# Fitting a minibinder to a bacterial ODP domain

Exposed β-strands pose a double chemical problem: their free backbone groups need hydrogen-bond partners to replace water, while their nonpolar side chains need cover of a matching shape. Here such a site, bordered by charged and polar residues, lay on a bacterial ODP domain-containing protein.

Target: MTTVSEIAPDLFRISTFVKEFDLQFNQFLVRDEEPLLFHTGPRVMFAAVRDAVATLLNPAKVKWVGFSHLEADECGALPEWQQLAPESTAVCSLVGKGVLP

Starting binder, 83 residues: SPPIMSKSTFKKLRYIIMEEYKARLGVTDKIVEKYAEEKGVSVNTALKAIIEQGQEEDFDSDFYKGISFDEDGNLEIDLIYLN

Modelled complex:
């Protein structure tokens, strides 16, 4: 089940609980002139995350698709988001120097 | 010129990332506030000190490696734009 919560002004958490694995996936949407989606979720969750974003803004207008690590829950639907929002740019946020390629 | 993320959007991204680090480290707001009161420092200074102390005590954790803060206690993040 996917839920959307406004955790700060124009900052939304999209949360999906996967009962089979007792696991919660989170994505964050910054609503702005050039919106940011931070983490895509795994590929199988693309439609659920897209539909959650659509409750807040046009998903095709997402400008930044962000992630920190090359992991399925962070960028697993990156190709799908780039197709949906062809003017978007993928952005990698480096926090751990010397940890990422 | 290449696209660059706005300062307002970047601040929200930094907030998201810092909150995830605090959650993974078990650093609650109450812990930070107690430290700040005891040391007579700001909440941001306290948070920086707590994270930096963890880096010295648990240098086997990849989580602590490379983490740095600016003078205002904000997490330093480098963005790589992928075309």
């Amino acid at each position: 089940m996917t839920t959307v919560s406004e955790i700060a002004p124009d900052l939304f958490r999209i949360s999906t609980f996967v009962k089979e694995f007792d696991l919660q996936f989170n994505q964050f949407l910054v609503r702005d002139e050039e919106p940011l989606l931070f983490h895509t979720g795994p590929r199988v969750m693309f439609a659920a995350v897209r539909d959650a974003v659509a409750t807040l803004l046009n998903p095709a207008k997402v400008k930044w698709v962000g992630f920190s690590h090359l992991e399925a829950d962070e960028c697993g639907a990156l190709p799908e988001w780039q197709q949906l929002a062809p003017e978007s740019t993928a952005v990698c946020s480096l926090v751990g120097k010397g940890v990422l390629p | 010129s290449p696209p660059i993320m706005s300062k307002s959007t970047f601040k929200k991204l930094r907030y998201i990332i810092m909150e995830e680090y605090k959650a993974r480290l078990g650093v609650t707001d109450k812990i930070v506030e107690k430290y700040a009161e005891e040391k007579g420092v700001s909440v941001n200074t306290a948070l920086k000190a707590i994270i930096e102390q963890g880096q010295e005590e648990d240098f086997d954790s990849d989580f602590y490696k490379g983490i740095s803060f600016d003078e205002d206690g904000n997490l330093e993040i480098d963005l790589i734009y992928l075309n």

The binder laid its first helix across the target's Leu11, Phe28, Val30, Leu36 and Phe38, and paired a strand with the target's backbone at Ala90, Cys92 and Leu94. Every structure and binding effect below is a model's presumably reasonable guess, and none was measured.

Each mutant was built from and compared with the reference, the best design so far, which stayed in place unless beaten. Substitutions came in threes, so their individual effects can only be inferred.

## Mutant 1

Met5→Gln, Leu13→Trp and Tyr21→Leu altered side chains that touched, respectively, the target's Leu36 and Trp64, its Leu36 and Phe38, and its Val95. The predicted effect was strongly negative. No reliable pose emerged, so crowding by the tryptophan is only a possibility.

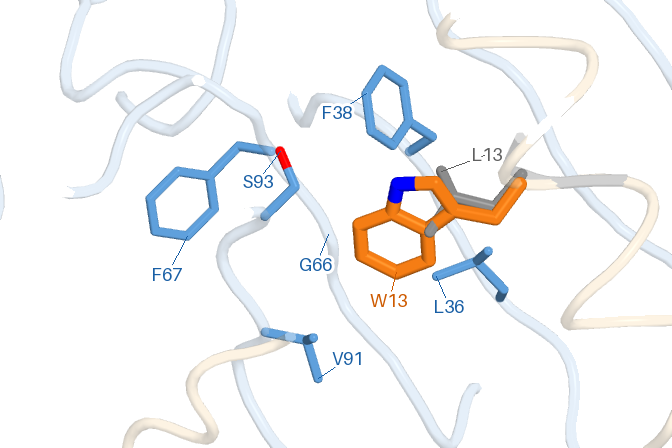
Leu13→Trp near the target's Leu36 and Phe38, with the old side chain gray, the new one orange and target residues blue. These views use one predicted model apiece and draw its polar contacts as dashes; the text goes by what most predictions agree on, which may be fewer bonds.

## Mutant 2

Thr9→Met replaced a residue that touched the target's Val30 and Leu36 and hydrogen-bonded to its Asp32. Ile80→Lys and Tyr81→Phe changed strand residues lying against the target's Leu94 and Trp64, respectively. This mutant came out far behind in the prediction. Most local contacts survived, but the binder lost two hydrogen bonds to target Asp32 and two contacts with target Val95, perhaps because the longer methionine unsettled the helix.

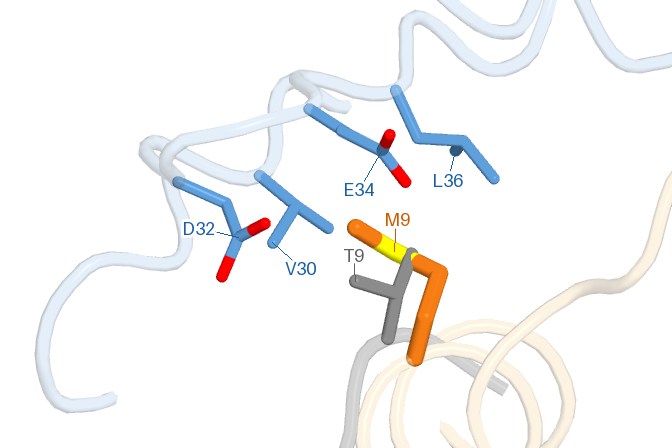
Thr9→Met beside the target's Val30, Asp32 and Leu36.

## Mutant 3

Leu13→Met and Ile16→Leu varied two helix residues sharing the target's Phe38, while Tyr81→Thr removed a ring from its Trp64, Thr89 and Val91. The combination was predicted to be neutral. Leu16 kept the old contacts, and Met13 additionally reached target Gly66 and Val91, possibly offsetting the packing that Thr81 gave up.

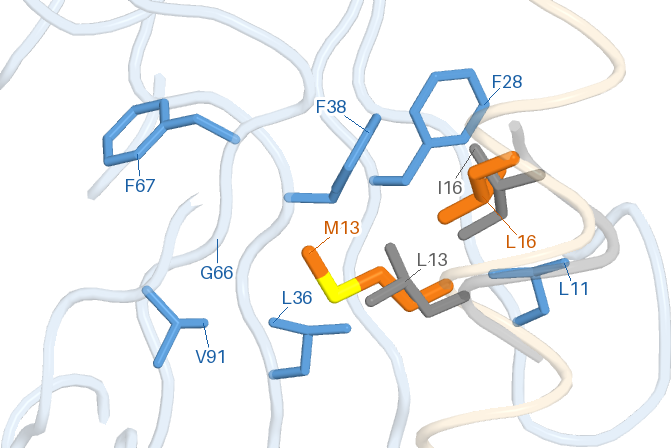
Ile16→Leu and Leu13→Met among the target's Leu11, Phe28, Leu36 and Phe38.

## Mutant 4

Thr9→Ile came with Ile16→Phe and Leu82→Val. Ile16 had covered the target's Leu11, Phe28 and Phe38, and Leu82 its Phe67 and Ala90. The predicted effect was negative. Phe16 touched more of the target, but the binder's Leu13 and Tyr15 each lost a contact, suggesting that the ring displaced its neighbours. The shorter Val82 missed target Phe67.

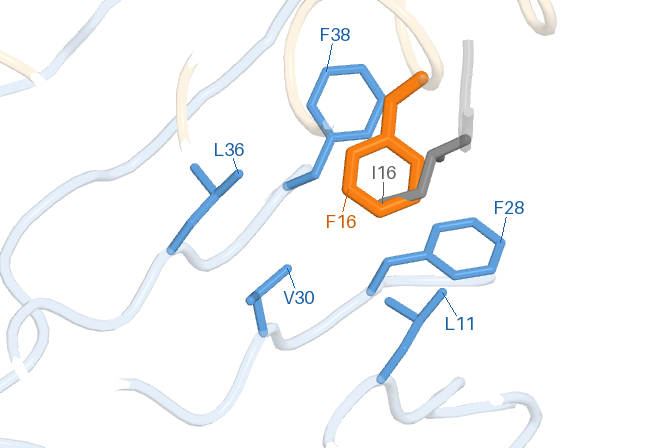
Ile16→Phe among the target's Leu11, Phe28 and Phe38.

## Mutant 5

Lys12→Glu reversed a charge over the target's Val30, Gly66→Asp added one near its Gly96 and Lys97, and Leu82→His changed the residue on its Phe67. Together they were predicted to be strongly deleterious. His82 kept its backbone bond but left target Phe67. Glu12 may also have been repelled by the target's nearby Asp10 and Asp32.

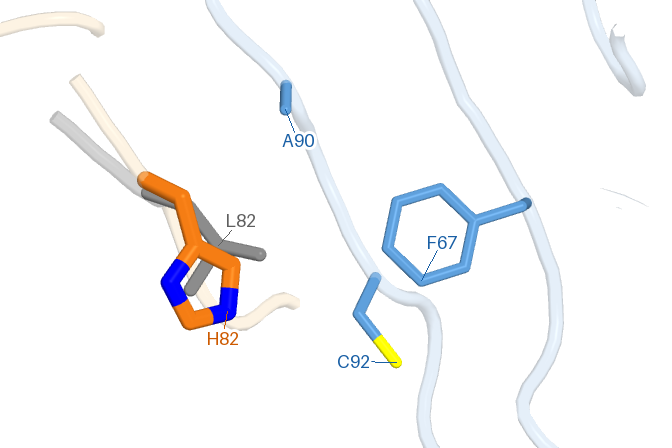
Leu82→His near the target's Phe67 and Ala90.

## Mutant 6

Met5→Trp and Thr9→Glu changed two residues on the target's Leu36, and Leu82→Ile reshaped the contact with its Phe67. The prediction put this mutant far behind, without a trustworthy pose. Placing a carboxylate where threonine had bonded to target Asp32 was one plausible liability.

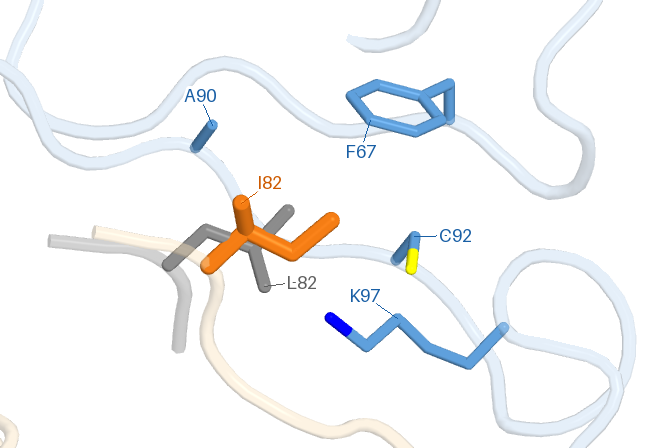
Leu82→Ile near the target's Phe67, Ala90 and Cys92.

## Mutant 7

Leu13→His put a polar ring at the contact with the target's Leu36 and Phe38. Asp78→Phe and Tyr81→Ile changed residues that paired with its Leu94 and leaned on its Trp64, respectively. The set was predicted to be deleterious. His13 hydrogen-bonded to target Ser93 and Phe78 reached target Gly96, while Ile81 lost target Trp64. The new bond may not have repaid the cost of burying histidine.

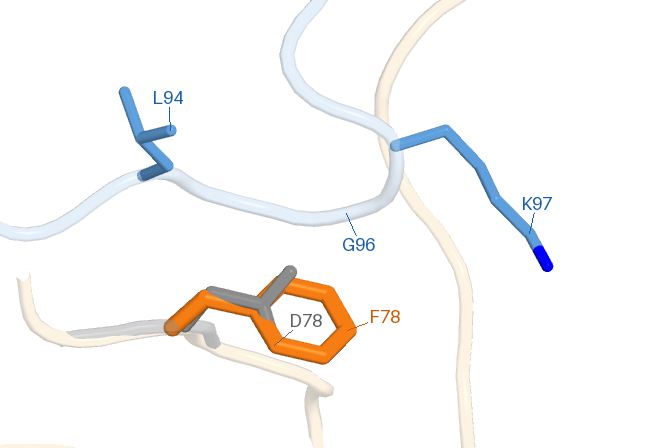
Asp78→Phe beside the target's Leu94 and Gly96.

## Mutant 8

Ser6→Thr, barely within reach of the target's Asp32, accompanied Lys12→Glu over its Val30 and Leu13→Val over its Leu36 and Phe38. A large negative effect was predicted, and the binder could not be placed with confidence. Charge repulsion or an underfilled position 13 could have contributed.

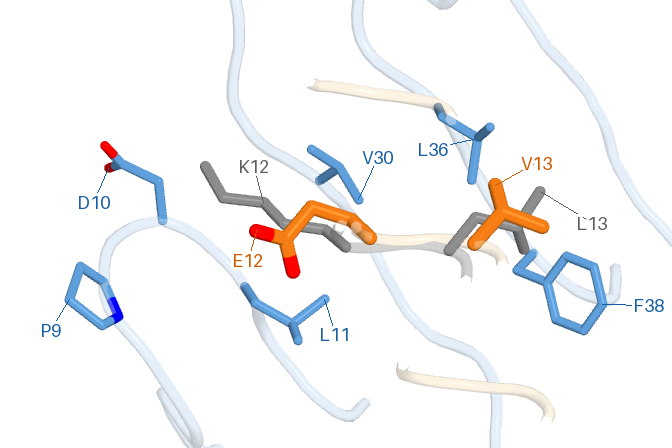
Leu13→Val and Lys12→Glu near the target's Asp10, Val30, Leu36 and Phe38.

## Mutant 9

Arg14→Gln and Phe63→Tyr changed residues without stable target contacts, and Glu20→Ile replaced one that grazed the target's Phe28 and His39. This mutant came out ahead in the prediction and became the reference. Ile20 settled on target Phe28 and Phe38, while Tyr63 touched target His69 and hydrogen-bonded to target Glu71. Exchanging a charge for hydrocarbon beside two aromatic rings probably helped, although the tyrosine could share the credit.

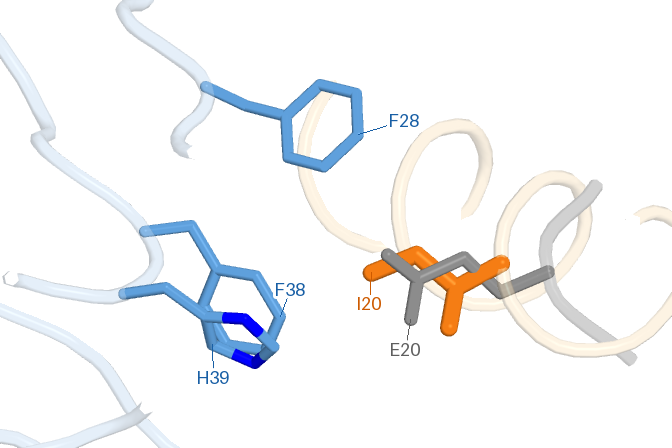
Glu20→Ile beside the target's Phe28, Phe38 and His39.

## Mutant 10

Three loop residues changed: Ile67→Val, which had touched the target's Val95; Ser68→Glu, which had no lasting contact; and Glu76→Ala, which had skimmed target residues 94–96. The predicted effect was positive, and all three were carried forward. Val67 left the interface and Ala76 remained marginal, but Glu68 lay against target Lys97. Their opposite charges may have helped, though no salt bridge appeared.

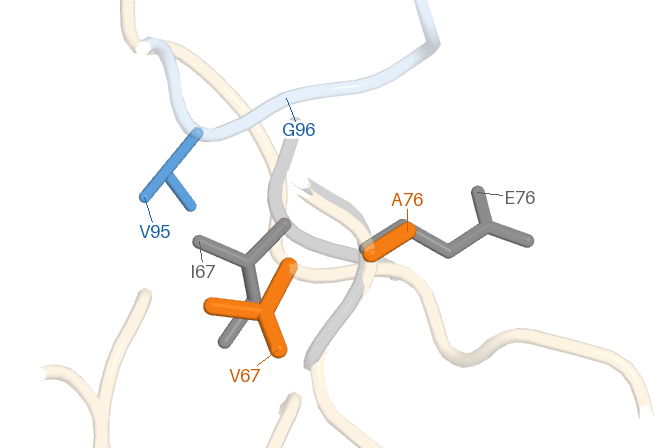
Glu76→Ala and Ile67→Val near the target's Val95 and Gly96.

## Mutant 11

Ile17→Gln introduced an amide against the target's Phe38. It came with Asp62→Met, previously without a steady contact, and Ile77→Tyr, previously brushing the target's Leu94 and Val95. The mutant fell far behind in the prediction. Gln17 hydrogen-bonded to target Ser68 and Ser93, and both other substitutions added packing, but the binder's Tyr21 and Leu79 lost contacts. Burying the amide may have cost more than its bonds returned.

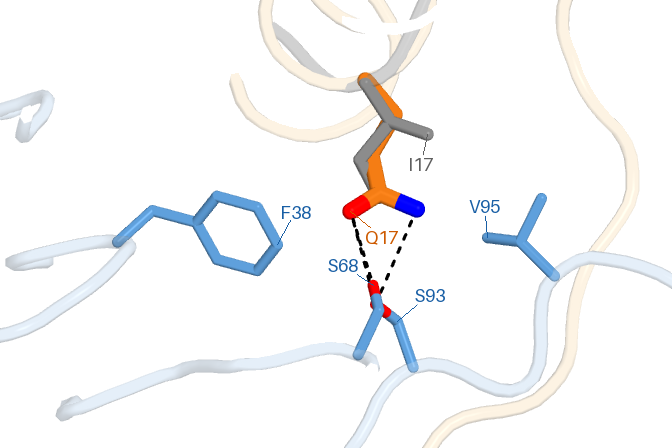
Ile17→Gln among the target's Phe38, Ser68, Ser93 and Val95.

## Mutant 12

Ile4→Val trimmed a residue loosely near the target's Trp64, Thr9→Val removed the hydroxyl bonded to its Asp32, and Ile80→Leu reshaped the side chain on its Leu94. These were predicted to be beneficial and entered the reference. Val9 packed against target Val30, Asp32 and Leu36, suggesting that a nonpolar group of threonine's size suited this spot. Leu80 kept only its backbone bond to target Cys92, and the binder's Lys65 gained a contact with target Val99.

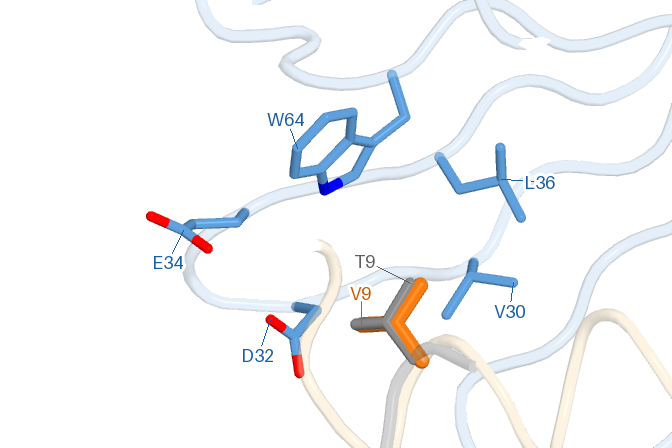
Thr9→Val beside the target's Val30, Asp32 and Leu36.

## Mutant 13

Ile20→Leu, Ile77→Val and Leu82→Asp changed the residues on the target's Phe28 and Phe38, its Val95, and its Phe67, respectively. The predicted effect was large and negative. Leu20 retained both rings and Val77 moved to target Ser93. Asp82 lost target Phe67, a likely cost of replacing hydrocarbon with charge. The binder's Tyr63, which in the reference lay on target Cys92 and Leu94 and made a backbone bond to target Val95, lost all three contacts.

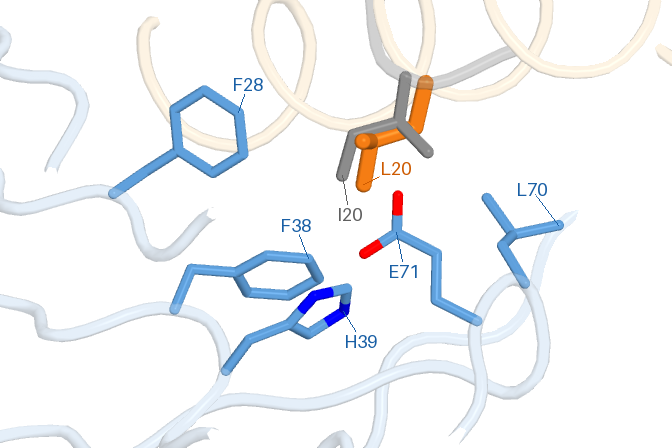
Ile20→Leu near the target's Phe28, Phe38 and Leu70.

## Mutant 14

Val9→Ala shrank the residue on the target's Val30 and Leu36, Arg24→Tyr removed a salt bridge to its Glu74, and Glu68→His changed the partner of its Lys97. The prediction was strongly deleterious. Ala9 hardly reached the target, Tyr24 made no stable contact, and His68 stayed on target Lys97 without a complementary charge. Any of these might have mattered, as might the loss of the same three Tyr63 contacts.

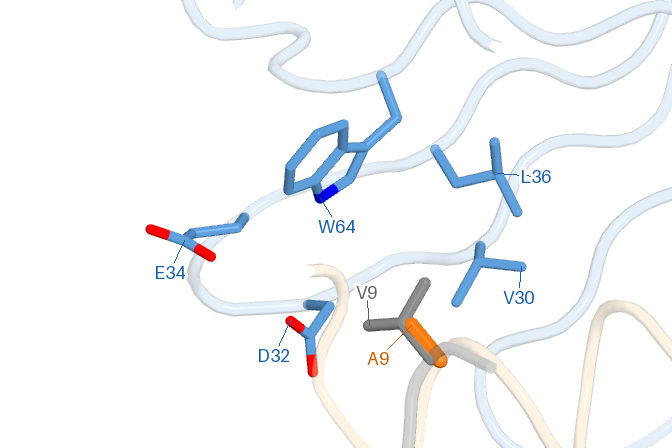
Val9→Ala near the target's Val30 and Leu36.

## Mutant 15

Ile17→Gln, at the target's Phe38, was paired with Tyr63→Trp, at its Cys92, Leu94 and Val95, and Glu68→Asp, at its Lys97. This mutant came out behind in the prediction. Asp68 formed a salt bridge to target Lys97, but Gln17 left target Phe38 and Trp63 scarcely met the target. The binder's Lys65 and Ala76 also lost backbone bonds, suggesting that the larger ring disturbed the loop.

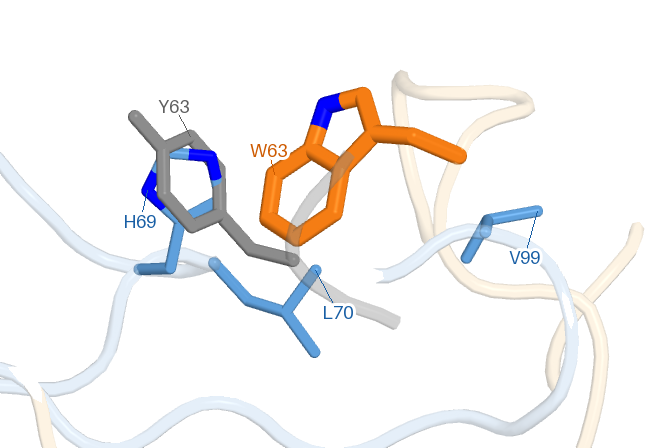
Tyr63→Trp near the target's His69, Leu70 and Val99, with the old binder laid onto the new pose.

## Mutant 16

Val4→Lys changed a residue at the fringe of the target's Trp64, Tyr21→Phe removed a hydroxyl near its Val95, and Leu80→Val altered a residue backbone-bonded to its Cys92. The predicted effect was neutral. Phe21 kept its contact, and Val80 kept its bond while touching target Leu94. The hydroxyl therefore seemed dispensable.

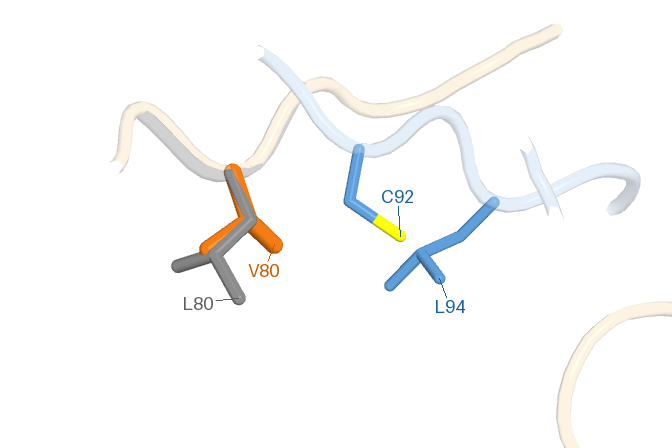
Leu80→Val beside the target's Cys92 and Leu94.

## Mutant 17

Pro3→Leu, faintly touching the target's Trp64, joined Glu68→Leu on its Lys97 and Leu75→Lys on its Val95. They were predicted to be highly deleterious, and the pose shifted. Leu3 packed on target Trp64 and Thr89, but Leu68 and Lys75 left their old partners. Uncovering target Val95, which the binder's Tyr21 also lost, probably contributed.

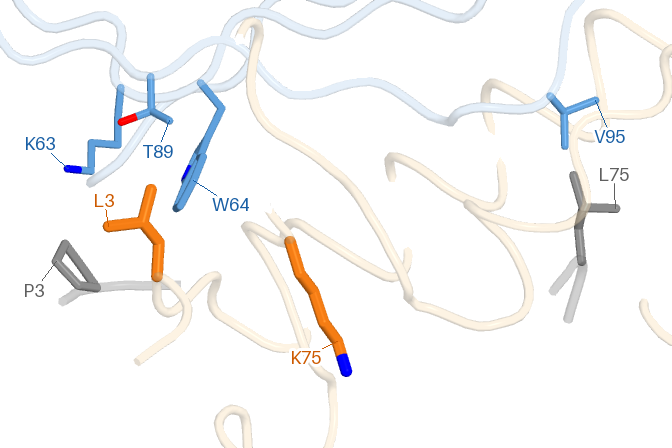
Pro3→Leu and Leu75→Lys with the target's Trp64, Thr89 and Val95.

## Mutant 18

Ser8→Asn changed a residue just reaching the target's Asp32, while Leu75→Pro and Ile77→Met changed two on its Val95. In the prediction, the mutant finished far behind. Asn8 hydrogen-bonded to target Asp32 and Met77 held its contact, but Pro75 disengaged and the binder's Tyr63 lost its three contacts. Proline presumably could not supply the cover that leucine had.

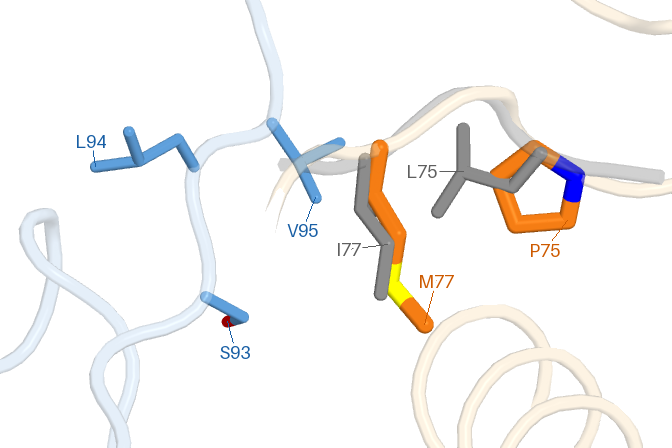
Ile77→Met and Leu75→Pro near the target's Ser93, Leu94 and Val95.

## Mutant 19

Ile16→Phe, Gly66→Met and Leu82→Phe enlarged residues on the target's Leu11, Phe28 and Phe38, near its Val95 and Gly96, and on its Phe67, respectively. A strongly negative effect was predicted. Met66 made many new contacts, but Phe16 lost target Phe38, Phe82 lost target Phe67, and the binder's Tyr63 was dislodged again. The added bulk apparently disrupted the existing fit.

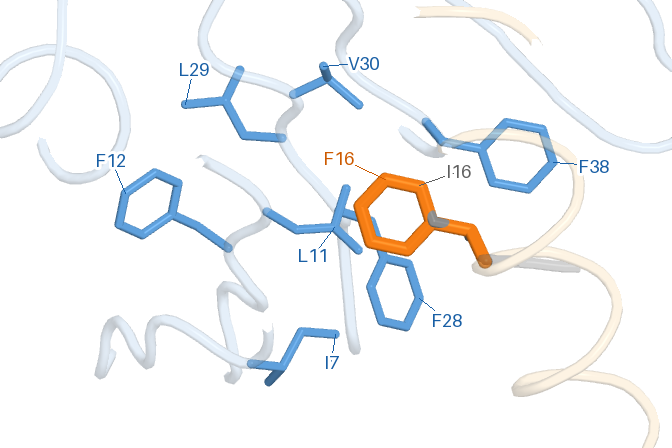
Ile16→Phe among the target's Ile7, Leu11, Phe28, Val30 and Phe38.

## What the target wants

The best design was mutant 12, which included the substitutions of mutants 9 and 10. It came out far ahead of the start in the prediction, with a confidently modelled interface.

Final binder: SPPVMSKSVFKKLQYIIMEIYKARLGVTDKIVEKYAEEKGVSVNTALKAIIEQGQEEDFDSDYYKGVEFDEDGNLAIDLLYLN

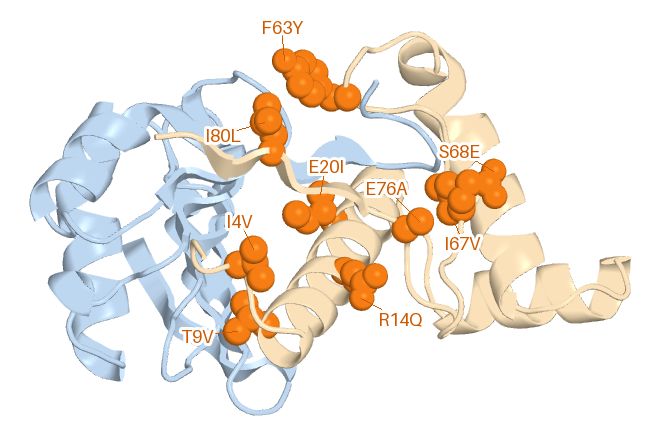
The final complex, with the target pale blue, the binder pale orange and side chains differing from the start as orange spheres.

On the binder's helix, the predictions favored medium-sized aliphatic side chains over the target's Val30, Leu36, Phe28 and Phe38: Val9, Leu13, Ile16, Ile17 and Ile20. Methionine at 13 and leucine at 16 appeared tolerable. Binder Lys12 and Arg24 suited the acidic margins, the latter pairing with target Glu74.

Along the strand, the predictions favored backbone bonds from binder positions 78, 80 and 82 to the target's Leu94, Cys92 and Ala90. Position 80 accepted isoleucine, leucine or valine, whereas only leucine at 82 was seen to reach target Phe67. Around the target's Val95, they favored an aromatic ring at binder position 21 together with Tyr63, Leu75 and Ile77, and nearby an acidic residue at 68 facing target Lys97.

The predictions disfavored mutants with phenylalanine at binder position 16, glutamate at 12, polar replacements at 13 or 17, or any tested replacement at 75 or 82, although none of these was tried alone. Extra contacts and hydrogen bonds repeatedly failed to improve predicted binding when established packing was lost.